Mutations at the interface between an antibody Fv and a DUF3343 domain-containing protein

The target is a bacterial DUF3343 domain-containing protein, or possibly one domain of it, with this sequence: MESNVLYLFKNTRAVILAQKSIIKLNLKCLIIPVPRTISSECGMCIETKKSNEELIDKTLDELGIYYHKK
The binder is an antibody Fv, a heavy-chain and a light-chain variable domain, and the starting design reads: VH: QVQLVQSGAEVKETGESLNISCKVSGNISIYDWISWVRQMPGNGLEWMGRINPYDGDTNYRPSFQGHVTISADKSTSTAYLQWRSLKASDTAMYYCARGDPLFLPGSTFVIGLDIWGQGTMVTVSS VL: EIVMTQSPLTLPVTPGAPASISCRSSQSLLDSFGLNFLDWYLQKPGQSPQLLIYLASIRESGVPDRFSGSGSGTDFTLKISRVEAEDVGVYYCMQSLNGPDFGQGTRLEIK

Here is the predicted structure of the unmutated complex.
Amino acid sequence: MESNVLYLFKNTRAVILAQKSIIKLNLKCLIIPVPRTISSECGMCIETKKSNEELIDKTLDELGIYYHKK
Amino acid sequence: QVQLVQSGAEVKETGESLNISCKVSGNISIYDWISWVRQMPGNGLEWMGRINPYDGDTNYRPSFQGHVTISADKSTSTAYLQWRSLKASDTAMYYCARGDPLFLPGSTFVIGLDIWGQGTMVTVSS
Amino acid sequence: EIVMTQSPLTLPVTPGAPASISCRSSQSLLDSFGLNFLDWYLQKPGQSPQLLIYLASIRESGVPDRFSGSGSGTDFTLKISRVEAEDVGVYYCMQSLNGPDFGQGTRLEIK
């Protein structure tokens, strides 16, 4: 059974920049609305497979893109 | 770092066929798209179509569909723009450009043509 | 097909002065997620076009911060806060929502 991780960002610009960097790693991801179980505020986050977590974390850290995972 | 290197200038006559190329050097994503853009002498830019070189998915501006063929060879990371029979009105500068996908629920868009080839001048005489 | 209309078509500017270019689309470029699918490009004399702004307001890496994009729906603006000699060229907007269309271009000239 595959599990997913969500990457949360401070604004839409950060979400867009993050997806661009993830795509360059040839990793699948999807921009989705933040689930209401996590926040009642409008916003977008990135959904991806948990197996991608290590490479994505390294890349976002190197780019200085702040994120939270759920 | 990614670069797009296009084939050299062409001088042709009406009715001849032509195949021009756009080779991607460097690490391109399997999700990237290559667009072709025409610029007729003294005129603005005109998007012709695009291809994902990895899976061959292709979109055309309707006015170019049937007049040109867009193709790619993923083993060489090269996109092609082809004419079966050139017209004098095909005289133009032709650019290739890379665009990133944006994956949203139910839709995929191509945003920002961020890397451009140097252009291929095609001159067609009658 | 979405008709993209730029104004002005020619923009003479004194060095150091601000410049503003308008782009209007015949259909809304705003999607259901609140993103505006509008790019700005600059083609300097004798060069390939280069991306300045995408998604209406996101500046491409390496583009000076004197360039900014704004607008939503059908009306968009590119602003240059202080024009420099290297900014000379033709500026194009492009919609990226549905089978891209370019505007007709705005030629920025130093006077």
């Amino acid at each position: 059974m595959e599990s997913n991780v969500l990457y949360l960002f401070k604004n839409t610009r950060a979400v867009i920049l993050a997806q661009k960097s993830i795509i360059k790693l040839n990793l699948k991801c999807l921009i989705i609305p933040v689930p209401r179980t996590i926040s009642s505020e409008c916003g977008m986050c990135i959904e991806t497979k948990k197996s991608n977590e290590e490479l994505i974390d390294k890349t976002l850290d190197e780019l200085g893109i702040y994120y939270h995972k759920k | 770092q990614v670069q797009l290197v296009q084939s050299g200038a062409e001088v042709k006559e009406t009715g001849e066929s032509l195949n021009i190329s756009c080779k991607v050097s460097g690490n391109i994503s399997i999700y990237d798209w290559i667009s072709w853009v025409r610029q007729m002498p003294g005129n603005g830019l005109e998007w012709m179509g695009r291809i994902n070189p990895y899976d061959g998915d292709t979109n055309y501006r309707p006015s170019f569909q049937g007049h040109v063929t867009i193709s790619a060879d993923k083993s060489t990371s090269t996109a092609y723009l082809q004419w079966r029979s050139l017209k004098a009105s095909d005289t133009a500068m032709y650019y290739c450009a890379r665009g990133d996908p944006l994956f949203l629920p139910g839709s995929t868009f191509v945003i920002g043509l961020d890397i451009w080839g140097q252009g291929t001048m095609v001159t067609v005489s009658s | 097909e979405i008709v993209m209309t730029q104004s002005p078509l020619t923009l003479p500017v004194t060095p150091g002065a601000p410049a503003s270019i308008s782009c209007r689309s015949s259909q809304s470029l705003l999607d259901s997620f609140g993103l505006n699918f509008l790019d700005w490009y600059l083609q300097k004399p004798g060069q390939s076009p280069q991306l300045l702004i995408y998604l209406a307001s996101i500046r491409e890496s390496g583009v000076p911060d004197r360039f900014s994009g704004s607008g939503s729906g059908t009306d968009f603006t590119l602003k240059i806060s202080r024009v420099e000699a290297e900014d000379v060229g033709v500026y194009y907007c492009m919609q990226s929502l549905n089978g891209p269309d370019f505007g007709q271009g705005t030629r920025l000239e130093i006077k």

Residues are numbered sequentially along each chain, not by an antibody scheme. The structures and the outcomes below are all computed, by a model that judges predicted interfaces; nothing here has been measured.

The site on the target combines a helix, the loop that follows it and a neighbouring strand. The helix presents Arg13, Ile16, Gln19, Lys20, Ile23 and Lys24; the loop adds Asn26, Leu27 and Lys28; the strand brings Leu30, Ile31 and Ile32, with Met44 close by. The surface is therefore greasy in its middle, with several positive charges around it. In the starting design the heavy chain does most of the work. Ser29, Ile30 and Tyr31 in CDR-H1 meet the end of the helix and the loop, while the stretch from Asp100 to Pro105 in CDR-H3 runs over the helix and the strand. The light chain adds Phe33, Tyr54, Leu55 and Ile58, which touch the target at Pro33 and Met44, Lys20, Ile16, and Arg13 with Ile16, respectively. Each step below is compared with the baseline, the best design so far, which at first is the starting design.

1. The first step makes one mutation, light-chain Ile58Thr, in CDR-L2. It is a far poorer predicted binder, and the baseline stays as it is. Ile58 lies against the target's Arg13 and Ile16. Thr58 forms a hydrogen bond to Arg13 instead, but its packing on both residues is gone. A likely reason is that threonine, smaller and more polar, gives the greasy Ile16 less to bury against.

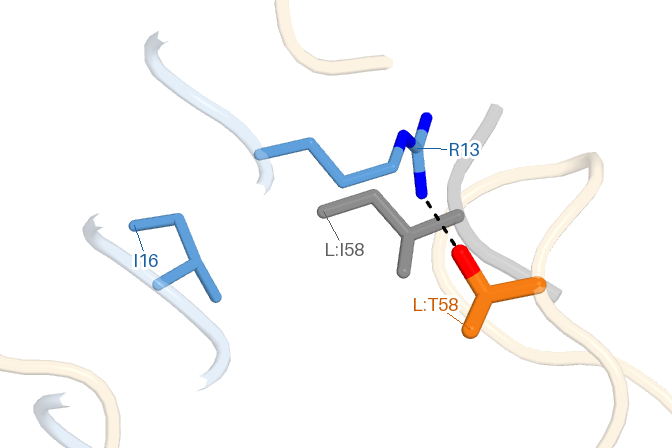
Light-chain Ile58Thr, with the old side chain in gray, the new one in orange and the target's Arg13 and Ile16 in blue. These views use one predicted model apiece and draw its polar contacts as dashes; the text follows the consensus of the predictions, so the two can differ.

2. Two heavy-chain mutations come together here, Tyr31Met in CDR-H1 and Leu104Ile in CDR-H3. The pair is predicted to weaken binding greatly, so neither is kept. In the baseline, Tyr31 packs on the target's Ile23, Asn26 and Leu27, and Leu104 on its Ile31. The model cannot place the variant reliably, so no new contacts can be described. Methionine lacks tyrosine's flat aromatic ring, which may matter, but the step cannot show which mutation does the harm.

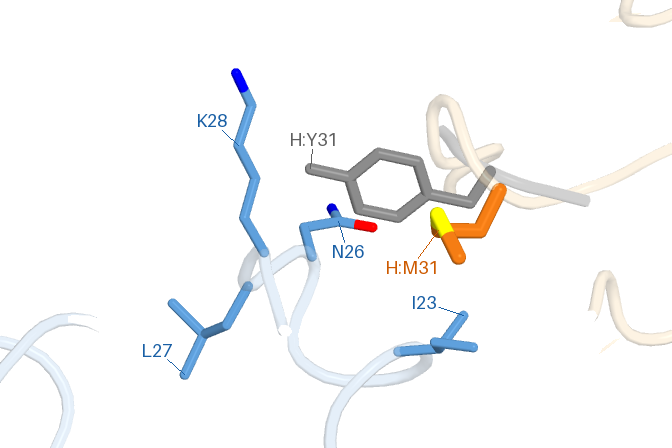
Heavy-chain Tyr31Met, laid onto the earlier design's pose, beside the target's Ile23, Asn26, Leu27 and Lys28.

3. Heavy-chain Pro101Leu changes a CDR-H3 residue that rests on the target's Ile23. By the model, the variant is much less likely to bind, and the baseline is retained. Its placement is again too uncertain to read contacts from. Leucine is also hydrophobic, so loss of greasiness is a poor explanation; the rigidity that proline gives the loop is a more plausible one.

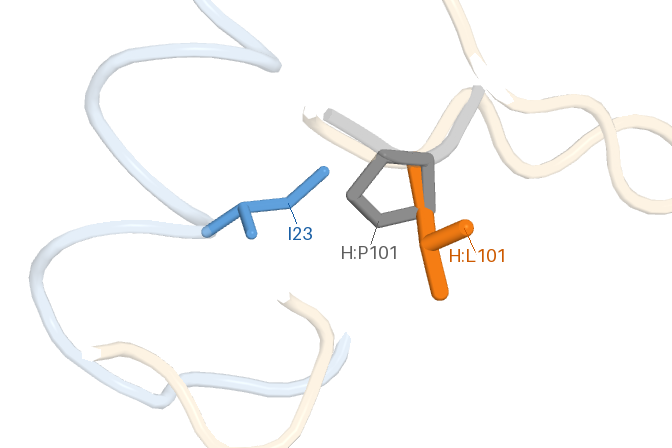
Heavy-chain Pro101Leu, beside the target's Ile23.

4. This step joins heavy-chain Asn52Gln, in CDR-H2, with heavy-chain Leu104Phe, in CDR-H3. The double mutant is a better predicted binder and becomes the new baseline. Residue 52 has no steady contact with the target either as asparagine or as glutamine. Residue 104 packs on the target's Ile31 before and after. The larger, aromatic phenylalanine may cover more of this hydrophobic patch, but the two mutations were not tested apart, so the gain belongs to the pair.

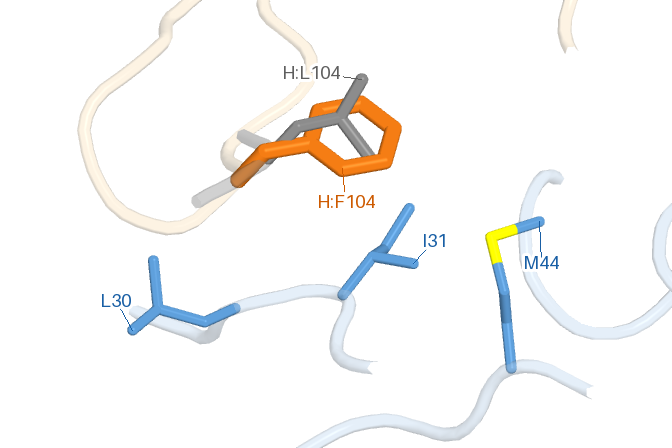
Heavy-chain Leu104Phe, beside the target's Leu30, Ile31 and Met44.

5. Two light-chain mutations follow, Leu35Val in CDR-L1 and Leu55Met in CDR-L2. Together they are predicted to diminish binding severely, and both are dropped. Leu35 makes only slight contact with the target's Thr12, Ile16 and Met44; the shorter Val35 keeps just a light touch on Met44. Residue 55 packs on Ile16 in either form. The reduced reach of valine is one possible cause, though the small change in contacts hardly accounts for so large a drop.

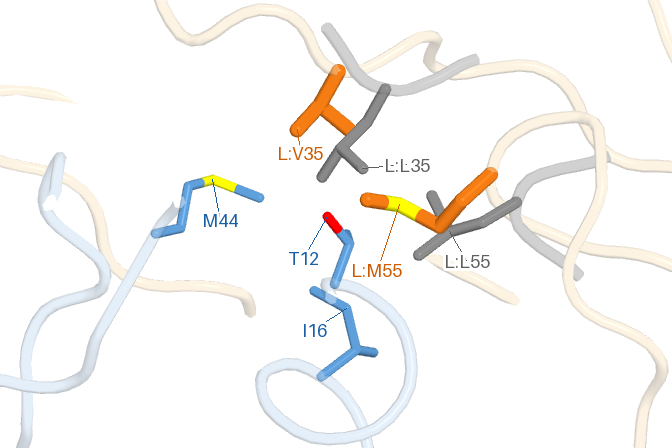
Light-chain Leu35Val and Leu55Met, beside the target's Thr12, Ile16 and Met44.

6. Heavy-chain Asp100Gly is paired with heavy-chain Phe104Leu, which restores the starting residue at 104. The result is a far poorer predicted binder, and the baseline does not move. There, Asp100 forms salt bridges with the target's Lys20 and Lys24, and Phe104 packs on Ile31. The variant has no dependable placement. Glycine has no side chain with which to make any contact, a probable part of the loss, but the share due to residue 104 is unknown.

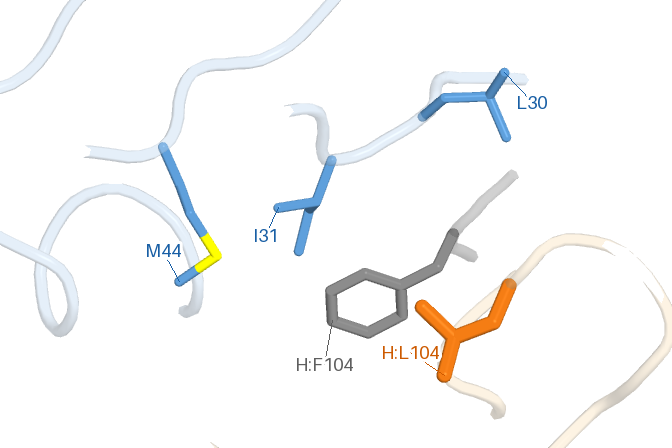
Heavy-chain Phe104Leu, laid onto the earlier design's pose, beside the target's Leu30, Ile31 and Met44.

7. Heavy-chain Tyr31Asp, in CDR-H1, is combined with heavy-chain Val110Pro, in CDR-H3. The model expects much weaker binding, and neither mutation is carried forward. Tyr31 now packs on the target's Ile23, Asn26, Leu27 and Lys28, whereas Val110 has no steady contact with the target. The variant cannot be placed with confidence. Aspartate is small and charged and cannot replace an aromatic ring against Ile23 and Leu27, but the proline could also have disturbed the loop.

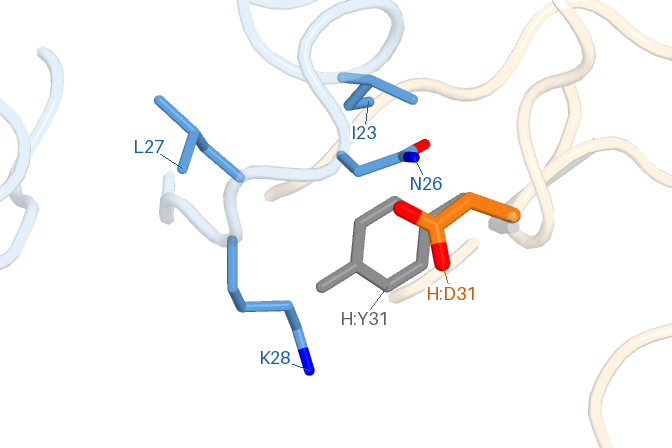
Heavy-chain Tyr31Asp, laid onto the earlier design's pose, beside the target's Ile23, Asn26, Leu27 and Lys28.

8. Heavy-chain Tyr31Leu and Phe103Leu remove two aromatic rings at once, one from CDR-H1 and one from CDR-H3. This pair is much less likely to bind, by the model, and the baseline stands. Phe103 packs on the target's Ile23 and Lys28, while its backbone hydrogen-bonds to Gln19 and to the backbone of Ile31. No trustworthy arrangement emerges for the variant. Leucine is hydrophobic at both positions, so the missing aromaticity is a reasonable suspect, without saying which ring counts for more.

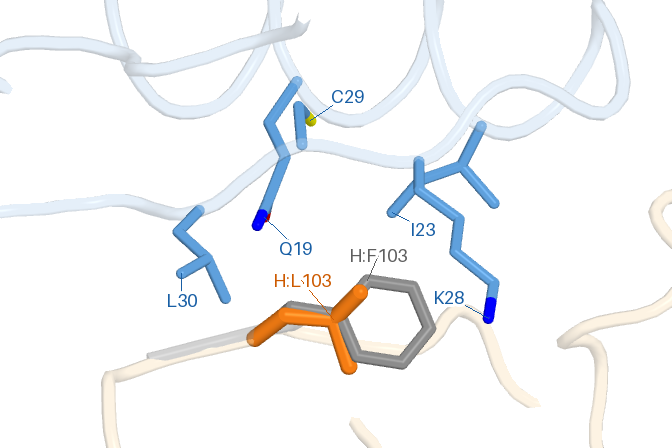
Heavy-chain Phe103Leu, beside the target's Gln19, Ile23, Lys28, Cys29 and Leu30.

9. Heavy-chain Leu102Met and Phe104Trp both fall in CDR-H3. Binding is predicted to weaken greatly, and the design reverts to the baseline. Leu102 packs on the target's Ile16 and Phe104 on its Ile31; the variant's own contacts cannot be read, for want of a reliable placement. Tryptophan is bulkier than phenylalanine and may be too large for its place, but the methionine could equally be at fault.

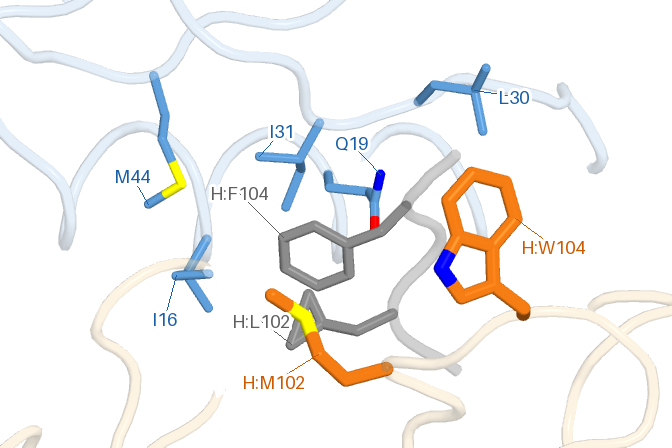
Heavy-chain Leu102Met and Phe104Trp, laid onto the earlier design's pose, beside the target's Ile16, Gln19, Leu30, Ile31 and Met44.

10. Heavy-chain Ser29Trp puts a very large side chain in place of a small one in CDR-H1. It is a far poorer predicted binder and is not adopted. Ser29 hydrogen-bonds to the backbone of the target's Ile23 and to Asn26, and packs on Ile23 and Lys24. Trp29 bonds to the backbone of Lys24 and packs on that residue alone. The bulk of tryptophan probably prevents it from sitting where serine does, at the cost of the contacts with Ile23 and Asn26.

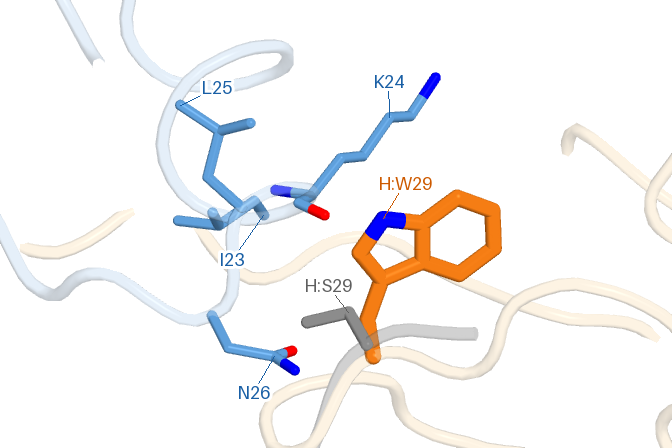
Heavy-chain Ser29Trp, beside the target's Ile23, Lys24, Leu25 and Asn26.

11. Heavy-chain Tyr31Phe is tested alone, and takes away only a hydroxyl group. Even so, it is predicted to weaken binding greatly, and tyrosine stays in the baseline. Tyr31 packs on the target's Ile23, Asn26, Leu27 and Lys28, and the phenylalanine variant has no reliable placement. Since the aromatic ring is kept, the polar hydroxyl appears to matter, yet the baseline shows no hydrogen bond from it to the target. The contacts leave this result unexplained.

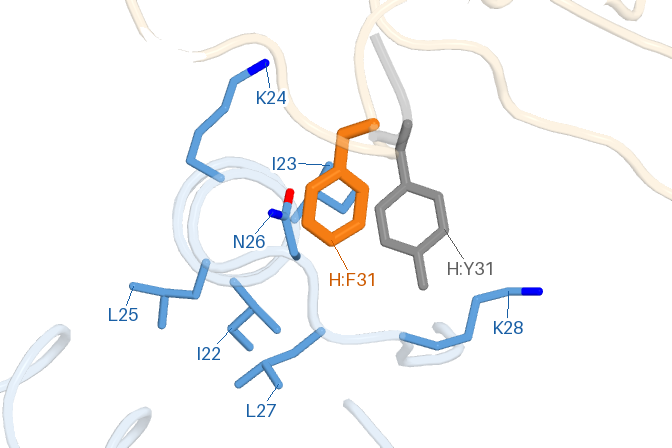
Heavy-chain Tyr31Phe, laid onto the earlier design's pose, beside the target's Ile22, Ile23, Lys24, Leu25, Asn26, Leu27 and Lys28.

12. Light-chain Tyr54Phe makes the same kind of change at a framework position. Predicted binding is essentially unchanged, and the baseline keeps its tyrosine. Residue 54 packs on the target's Lys20 in both forms. The ring they share seems to be enough for this contact, with the hydroxyl adding little.

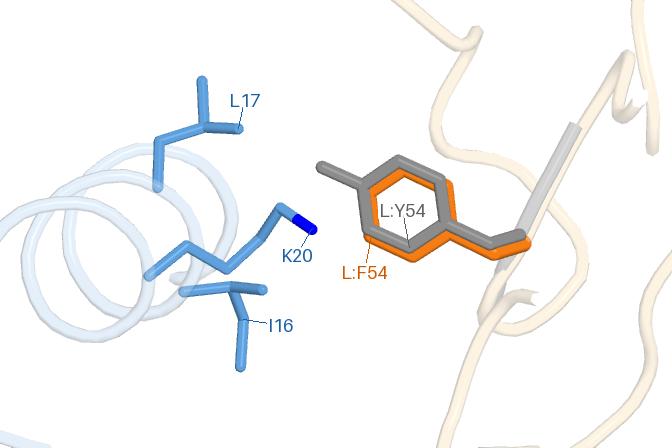
Light-chain Tyr54Phe, beside the target's Ile16, Leu17 and Lys20.

13. Heavy-chain Tyr31Asp returns, this time with heavy-chain Phe103Trp. The combination is predicted to diminish binding severely, and the baseline is left alone. It gives up tyrosine's packing on the target's Ile23, Asn26, Leu27 and Lys28, and alters Phe103, which packs on Ile23 and Lys28. The variant's placement is too doubtful to interpret. A charged aspartate suits this partly greasy patch badly, a likely contributor, while the effect of the larger tryptophan cannot be separated out.

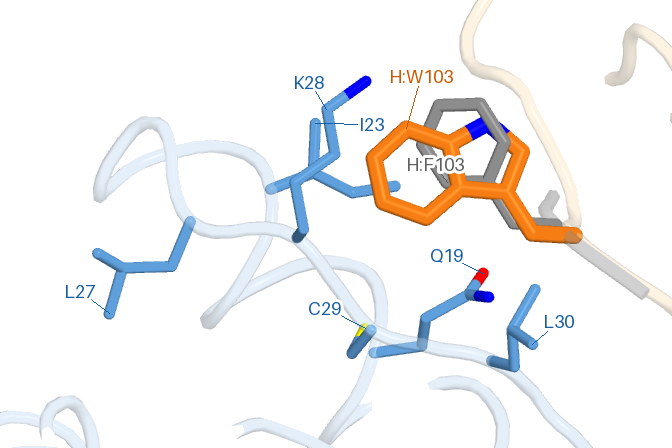
Heavy-chain Phe103Trp, beside the target's Gln19, Ile23, Leu27, Lys28, Cys29 and Leu30.

14. Heavy-chain Asp100Thr replaces a charged CDR-H3 residue with a small, uncharged one. Alone, it is predicted to strengthen binding, and it defines the new baseline. The salt bridges from Asp100 to the target's Lys20 and Lys24 disappear, and Thr100 packs on Ile23 instead. Heavy-chain Arg98 also no longer sits close to the like-charged Lys24. Trading the charge for contact with a hydrophobic residue may be what helps.

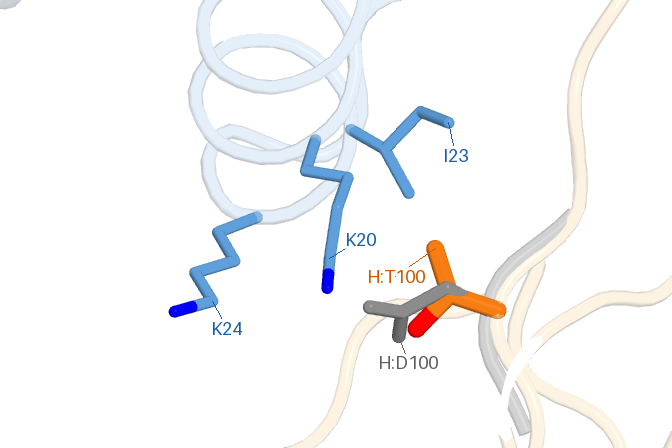
Heavy-chain Asp100Thr, beside the target's Lys20, Ile23 and Lys24.

15. Heavy-chain Pro105Arg introduces a long, positively charged side chain near the end of the CDR-H3 contact stretch. It is a poorer predicted binder, and proline is retained. Pro105 packs on the target's Ile32. Arg105 does so too, and its backbone gains a hydrogen bond with that of Ile31, while light-chain Tyr54 gains packing on Lys20. The contacts alone would suggest no loss; one possible cost is placing a charge beside a hydrophobic strand.

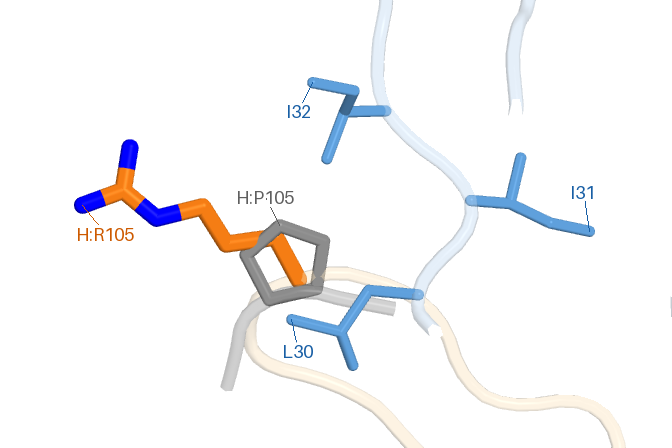
Heavy-chain Pro105Arg, beside the target's Leu30, Ile31 and Ile32.

The best design overall is therefore the one from step 14, which carries heavy-chain Asn52Gln, Leu104Phe and Asp100Thr and is a far better predicted binder than the starting design: VH: QVQLVQSGAEVKETGESLNISCKVSGNISIYDWISWVRQMPGNGLEWMGRIQPYDGDTNYRPSFQGHVTISADKSTSTAYLQWRSLKASDTAMYYCARGTPLFFPGSTFVIGLDIWGQGTMVTVSS VL: EIVMTQSPLTLPVTPGAPASISCRSSQSLLDSFGLNFLDWYLQKPGQSPQLLIYLASIRESGVPDRFSGSGSGTDFTLKISRVEAEDVGVYYCMQSLNGPDFGQGTRLEIK

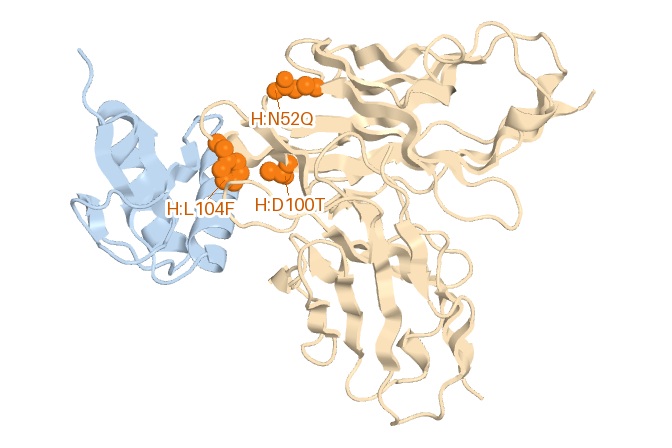
The whole final complex, with the target in pale blue, the binder in pale orange and the side chains that differ from the start as orange spheres.

What this target wants from a binder, as far as the predictions go, is a close hydrophobic fit led by the heavy chain. In CDR-H1, they favor a small serine at 29, able to hydrogen-bond near Ile23 and Asn26, and a tyrosine at 31. Even phenylalanine fares far worse at 31, and methionine, leucine and aspartate appear only in failing pairs.

In CDR-H3, the predictions favor threonine over aspartate at 100, so salt bridges to Lys20 and Lys24 are not essential. Glycine there lost heavily, though alongside another mutation. Proline is preferred at 101, against Ile23, and at 105, against Ile32. Phenylalanine at 104, over Ile31, belongs to an improved pair; isoleucine and tryptophan there were tried only in pairs that failed. Leu102 and Phe103 are best left alone, although their replacements were never tested singly.

On the light chain, a greasy isoleucine at 58 is favored against Arg13 and Ile16, and the leucines at 35 and 55 are safer kept, since changing both was costly. Position 54 accepts tyrosine or phenylalanine. The main things to avoid are polar replacements where the binder meets Ile16, oversized side chains at heavy-chain 29, and an added positive charge beside the strand.